The binder covers a largely helical surface of a heme oxygenase-like protein from Mycosphaerellales, where hydrophobic side chains lie among polar and charged ones, with a loop at one end. It is an 80-residue minibinder that meets this surface mainly through its first helix. Every structure and binding outcome here is a computed prediction, not a measurement.

Target sequence: MMSHTPPTPAPPPPRVMAVSASSNLSDEINRATRSQHIELNRLLINRLSLALPPHSSTPLLYGKGLVPFARIFLFFEIEWEILTRQVQQSDGYGNEHAREVQRWLANLRPAGLARTARLKDDLRDLRTLGGGGIFDTIDLGEDWMKSMRMTMRRQPHVLVAFAWVFYMATFSGGRWIRQQLANSGDEFWKQNPPLENDTKTPNLELPGFTFLSFDGTQDGEDIKADFKFRLGSAESLLTSEEKDDIILVSQQLFERCTLLVSELDQKVWRENLRSWSWPIVSWSSMAVLTLALLRYVWRFVGL

Starting binder, the first parent sequence: VTRLQELRTQFIVLKLLWRMFFGWDDDEEAKRKMTRESLRAARALKREVEDNDDEDDSDEDREELLDDIDDFIKELKKRL

Here is the predicted structure of the unmutated complex.
Amino acid sequence: MMSHTPPTPAPPPPRVMAVSASSNLSDEINRATRSQHIELNRLLINRLSLALPPHSSTPLLYGKGLVPFARIFLFFEIEWEILTRQVQQSDGYGNEHAREVQRWLANLRPAGLARTARLKDDLRDLRTLGGGGIFDTIDLGEDWMKSMRMTMRRQPHVLVAFAWVFYMATFSGGRWIRQQLANSGDEFWKQNPPLENDTKTPNLELPGFTFLSFDGTQDGEDIKADFKFRLGSAESLLTSEEKDDIILVSQQLFERCTLLVSELDQKVWRENLRSWSWPIVSWSSMAVLTLALLRYVWRFVGL
Amino acid sequence: VTRLQELRTQFIVLKLLWRMFFGWDDDEEAKRKMTRESLRAARALKREVEDNDDEDDSDEDREELLDDIDDFIKELKKRL
């Protein structure tokens, strides 16, 4: 179990050679992170399933898992707000290109995109529903965020990596997660039972997961389209080096989130594993793949 | 938690993983590869449900799960 993660997350690492300069930035990010994204989704959805009925009867475990991810949202949105205020006060820094990028960043997020207010409400509601123990995980990732703050302040363009990875997840995967949360039922969320003849539609606005929802009538599709439109200027505005920085931080974000799941497993699931089997998607498939790789390597070594 | 409930959970996990990936990535080759893997997994899961003969599990609930898996298999085949 590799539980210890040193607090040195954000040096500028070597550039990824697989990324093509001929693609738009979002395609390059997706290509560079696809395998990490698949693995993280697998890890997260398996844990989500164990935090919901029939495996859990309260949202306590869901809350414990959400808190450190919510802190990442709060972290990058706070840094983005600081940048926006600096631009509004004409307090940008660096050469003219750097200031132009800062102005673009200040206007990149459409109204209604930010999640902080909804996340704060959700955490308050989850504390009520699941208890104060949801905050047992509050300190996970603190050193990483401190180090990343320094990177963001030197290279504010890397905020695009946070927006692409986290906001796009909310638009794309968040709807399916929201449906599963809503499907957990009124007892799990401590809601009044519906009136006898009103049972057809799950309530997607239950307290505890409003951060997966957007204002307006299009369930965020209008906000997503506006964000992607604003992001389109990246092709002519950002240098190749700035795009490479964004891709690299995107890979670091998936790596950090994957490590965060491991830290949650050790802090939360170790305490619960005394009477519990492994997650439903089998770790034995991972073990089989590991053994097959080792046998392949040993063939080439000749041992 | 019953065996049928565990199988239902595995189905929900499989379906979510495919839908989340499909909604995110625009690379059609990657989508087809994920769809093929998901179809293989869905068929294996269907066999596990069919082989489940636990008397404590409801026949109605088992048939409902089988129907839901078949609907998902149809969805996956459309995307190949």

## Mutant 1: position 20

Evaluation of Met20→Ile predicts improved binding. In the binder's first helix, Met20 rests against target Ile45, Gly173 and Ile177, whereas the shorter, branched isoleucine only grazes Met168, Ala169, Phe171 and Ser172. The binder shifts, bringing its Thr9 against target Ser49 and its Ile12 against Trp176. The gain may come from this reseating, since position 20's own contacts do not explain it. Ile20 enters the parent sequence.

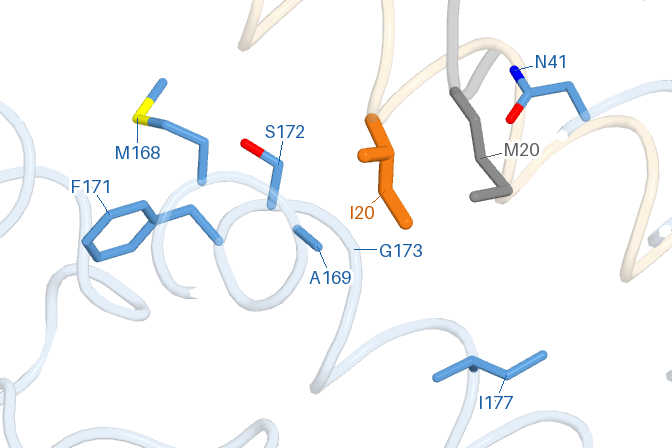
Met20→Ile near target Met168, Ser172 and Ile177, with the old side chain gray, the new one orange and target residues blue. These views use one predicted model apiece and draw its polar contacts as dashes; the discussion ignores those that don't recur across predictions.

## Mutant 2: positions 12 and 30

Ile12→Leu with Ala30→Glu is flagged for a large predicted loss of affinity. In the parent, Ile12 lies against target Trp176 and Gln180, and Ala30, in the second helix, against target Arg34. Glutamate might seem a natural partner for arginine, but the mutant has no reliable bound structure, and neither mutation can be singled out. Both are discarded.

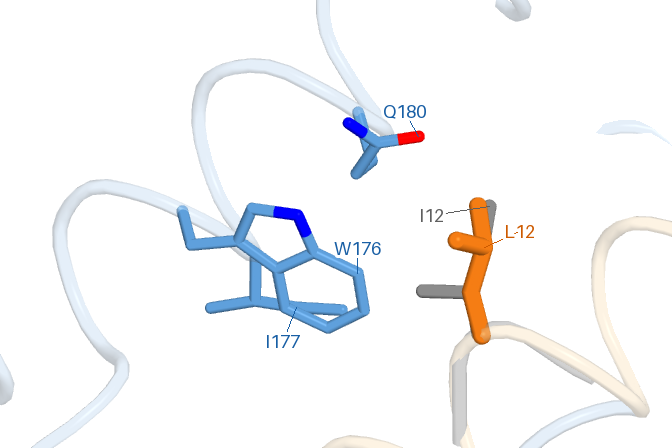
Ile12→Leu, overlaid on the parent's pose, beside target Trp176, Ile177 and Gln180.

## Mutant 3: position 10

In the computational screen, Gln10→Leu is predicted to weaken binding greatly. Gln10 only brushes target Asn46 and Ser49, yet with leucine the binder cannot be placed with confidence. A polar side chain may suit these polar neighbors better, though such light contact hardly explains so large an effect. Gln10 stays.

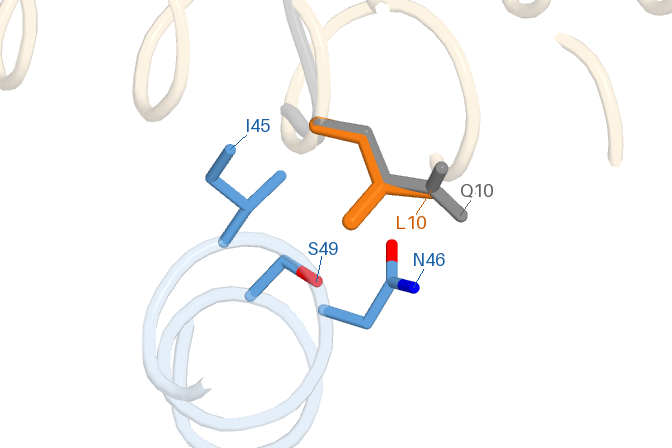
Gln10→Leu, overlaid on the parent's pose, near target Ile45, Asn46 and Ser49.

## Mutant 4: position 13

After Val13→Ala, the binder is expected to bind about as before. Valine sits against target Ile45, Leu48 and Ser49, while alanine scarcely reaches Ile45, Asn46 and Ser49. The binder shifts and its Leu16 picks up target Ile45 and Gln180, perhaps offsetting the lost packing. The parent keeps Val13.

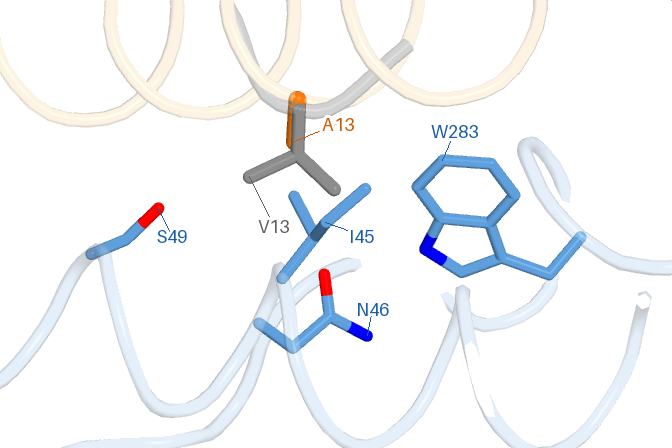
Val13→Ala near target Ile45, Asn46 and Ser49, with the parent overlaid on the mutant's pose.

## Mutant 5: positions 10 and 15

Evaluation of Gln10→Ile with Lys15→Tyr predicts much weaker binding. The parent's Lys15 lies against target Trp176, and its Gln10 skims Asn46 and Ser49; the mutant yields no dependable complex. The result echoes the earlier hydrophobic replacement of Gln10, but the tyrosine could also be responsible. Neither is kept.

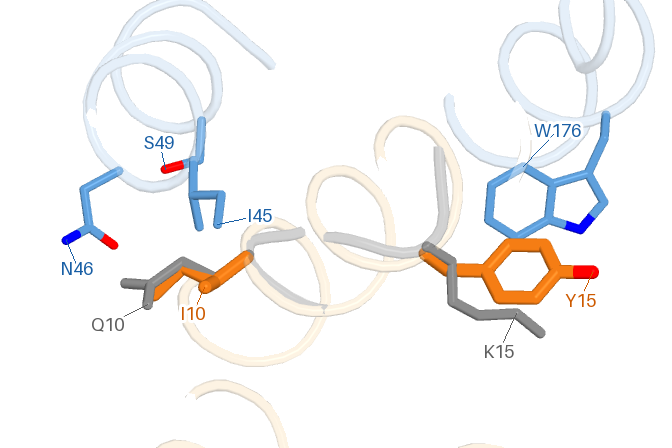
Gln10→Ile and Lys15→Tyr, overlaid on the parent's pose, near target Asn46, Ser49 and Trp176.

## Mutant 6: position 24

Trp24→Thr is flagged for a steep drop in predicted affinity. At the end of the first helix, the tryptophan hydrogen-bonds to target Asn30 and nestles among His37, Trp164, Val165, Met168, Ala169 and Phe254. Threonine retains only a backbone hydrogen bond to Asn30. The broad indole ring appears to be an anchor, filling a mostly hydrophobic pocket that a small side chain leaves empty. Trp24 stays.

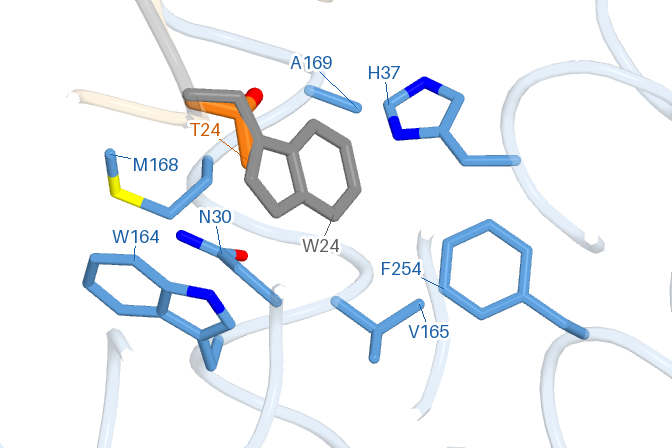
Trp24→Thr among target Asn30, His37, Trp164 and Met168.

## Mutant 7: positions 1 and 20

The screen predicts that Val1→Met with Ile20→Met weakens binding sharply. At the binder's tip, Met1 fails to hold valine's contact with target Pro54. Met20 regains Ile45, Gly173 and Ile177, but the binder moves and its Gln5 also leaves Pro54. The result agrees with the earlier preference for Ile20, although Met1 may share the cost. The parent is unchanged.

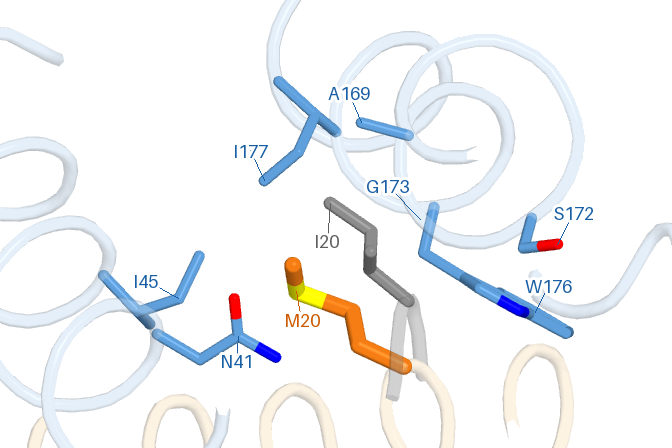
Ile20→Met beside target Ile45, Gly173 and Ile177.

## Mutant 8: position 17

After Leu17→His, the binder is expected to bind more tightly. Leucine contacts target Asn41, Leu44 and Ile45. Histidine lies against Ile38, Asn41 and Arg42 and forms side-chain and backbone hydrogen bonds with Asn41. The imidazole probably suits this partly polar patch because it can both pack and hydrogen-bond. The binder also shifts, so that its Thr9 bonds to target His55 and its Leu16 meets Ile45 and Gln180. His17 joins the parent sequence.

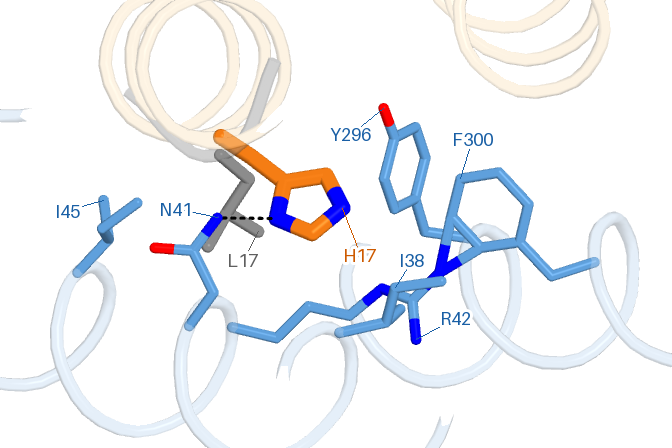
Leu17→His near target Ile38, Asn41 and Arg42, with the parent overlaid on the mutant's pose.

## Mutant 9: positions 6 and 27

Evaluation of Glu6→Phe with Asp27→Ser predicts weaker binding. Neither residue at position 6 touches the target consistently. The binder's Asp27, in the loop after the first helix, forms a salt bridge with target Arg34, which neutral serine barely reaches. Losing the charge pair is a plausible cause, but the mutations are not separated, and the binder also slips away from target Pro54. Both are dropped.

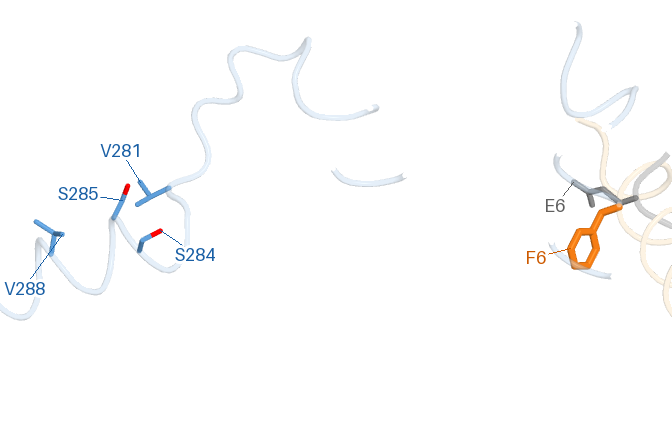
Glu6→Phe with target Val281, Ser284, Ser285 and Val288.

## Mutant 10: positions 11 and 21

Phe11→Tyr with Phe21→Leu is flagged for a predicted gain in affinity. Position 11 makes no lasting target contact with either ring. At position 21, phenylalanine leans on target Arg34 and Ile38, while leucine settles against His37, Ile38 and Asn41; the binder's Met34 now reaches target Arg34. The smaller leucine may fit this helical face better, though an indirect effect of tyrosine cannot be excluded. Both enter the parent sequence.

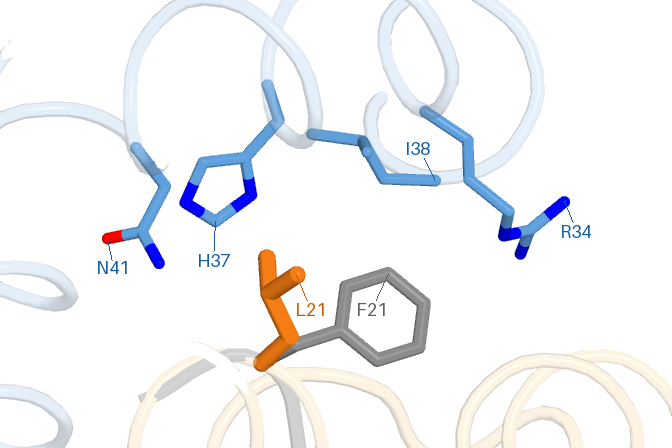
Phe21→Leu beside target Arg34, His37, Ile38 and Asn41.

## Mutant 11: position 17

In the screen, His17→Trp is predicted to weaken binding greatly. Tryptophan still lies against target Ile38, Asn41 and Arg42, but trades the hydrogen bonds with Asn41 for one to the backbone of Ile38. The binder's Trp24 also loses target Val165 and Ala169, and its Asp26 loses a salt bridge to Lys228. The larger ring seems to sacrifice the Asn41 pairing while disturbing the anchor. His17 stays.

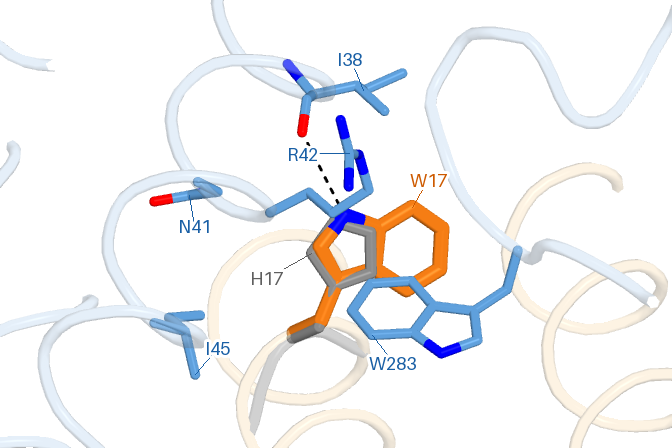
His17→Trp near target Ile38, Asn41 and Arg42, with the parent overlaid on the mutant's pose.

## Mutant 12: positions 21 and 27

After Leu21→His with Asp27→Glu, the binder is expected to bind more loosely. Of leucine's partners, target His37, Ile38 and Asn41, histidine keeps only Ile38. Glu27 preserves the salt bridge to target Arg34, but the binder's Trp24 loses its hydrogen bond to Asn30 and its packing with Val165 and Met168. Poorer fit at position 21 may be responsible, though the longer acid could contribute. Neither is retained.

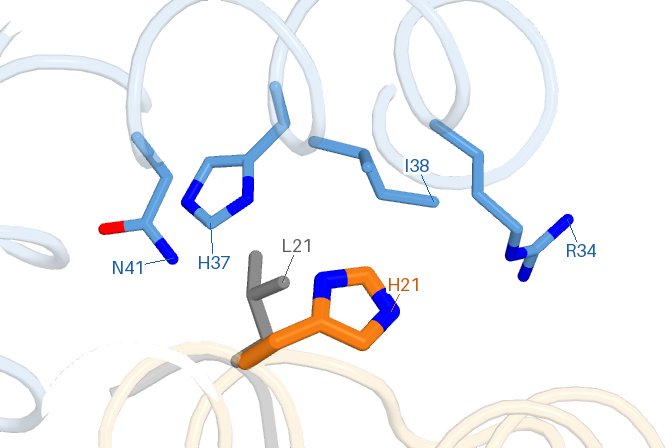
Leu21→His beside target Arg34, His37, Ile38 and Asn41.

## Mutant 13: position 17

Evaluation of His17→Leu predicts far weaker binding. This reversion removes the imidazole that hydrogen-bonds to target Asn41, and no trustworthy bound structure emerges. Although earlier parents accommodate leucine, both direct comparisons favor histidine, supporting the inference that its polar pairing matters. His17 remains.

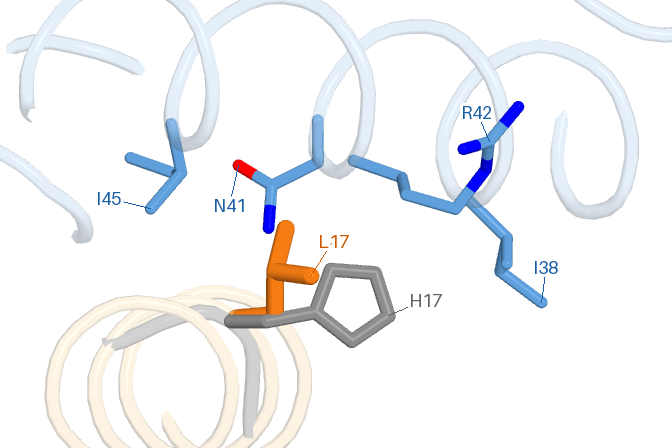
His17→Leu, overlaid on the parent's pose, near target Ile38, Asn41, Arg42 and Ile45.

## Mutant 14: position 12

Ile12→Ser is flagged for a predicted loss of affinity. Isoleucine rests against target Gln180; serine hardly reaches it, and the binder's Leu16, a helical turn away, loses Gln180 too. Even a polar target residue offers carbon surface for packing, and serine is probably too small to use it. Ile12 stays.

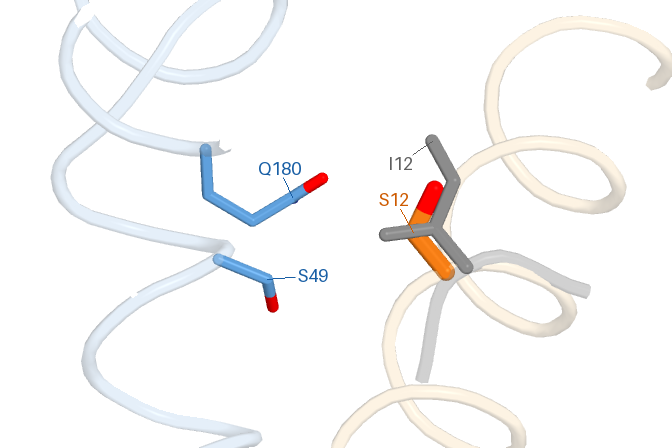
Ile12→Ser near target Ser49 and Gln180.

## What the target favors

The best design is mutant 10, which carries Phe11→Tyr, Leu17→His, Met20→Ile and Phe21→Leu and is predicted to bind far better than the starting binder, with a confidently modelled interface.

Final sequence: VTRLQELRTQYIVLKLHWRILFGWDDDEEAKRKMTRESLRAARALKREVEDNDDEDDSDEDREELLDDIDDFIKELKKRL

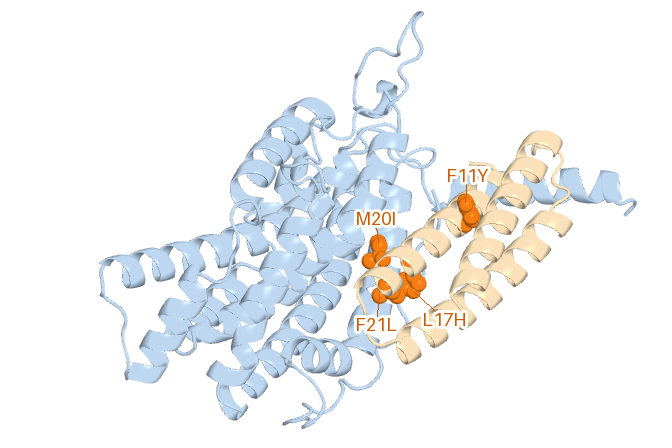
The final complex, with the target pale blue, the binder pale orange and side chains that differ from the start as orange spheres.

The predictions favor a helix held by a large aromatic anchor and a compact hydrogen-bonding ring. Binder Trp24 fills the pocket formed by target His37, Val165, Met168 and Ala169, while binder His17 pairs with target Asn41. Around them, aliphatic side chains supply the packing: Ile12 against target Gln180, Leu16 against Ile45, Trp176 and Gln180, and Ile20, in the final pose, against Asn41, Ile45, Gly173 and Ile177. Binder Leu21 covers target His37, Ile38 and Asn41, although its benefit is seen only together with Tyr11. At the ends of the interface, binder Thr9 hydrogen-bonds to target His55, and the acidic loop residues Asp25, Asp26 and Asp27 form salt bridges with target Arg34 or Lys228.

Binder position 13 tolerates alanine, but the predictions disfavor threonine at 24, serine at 12, leucine or tryptophan at 17, methionine at 20 and leucine in place of Gln10. Histidine at 21 and loss of the charge at 27 also look unfavorable, though each is tested only alongside another mutation.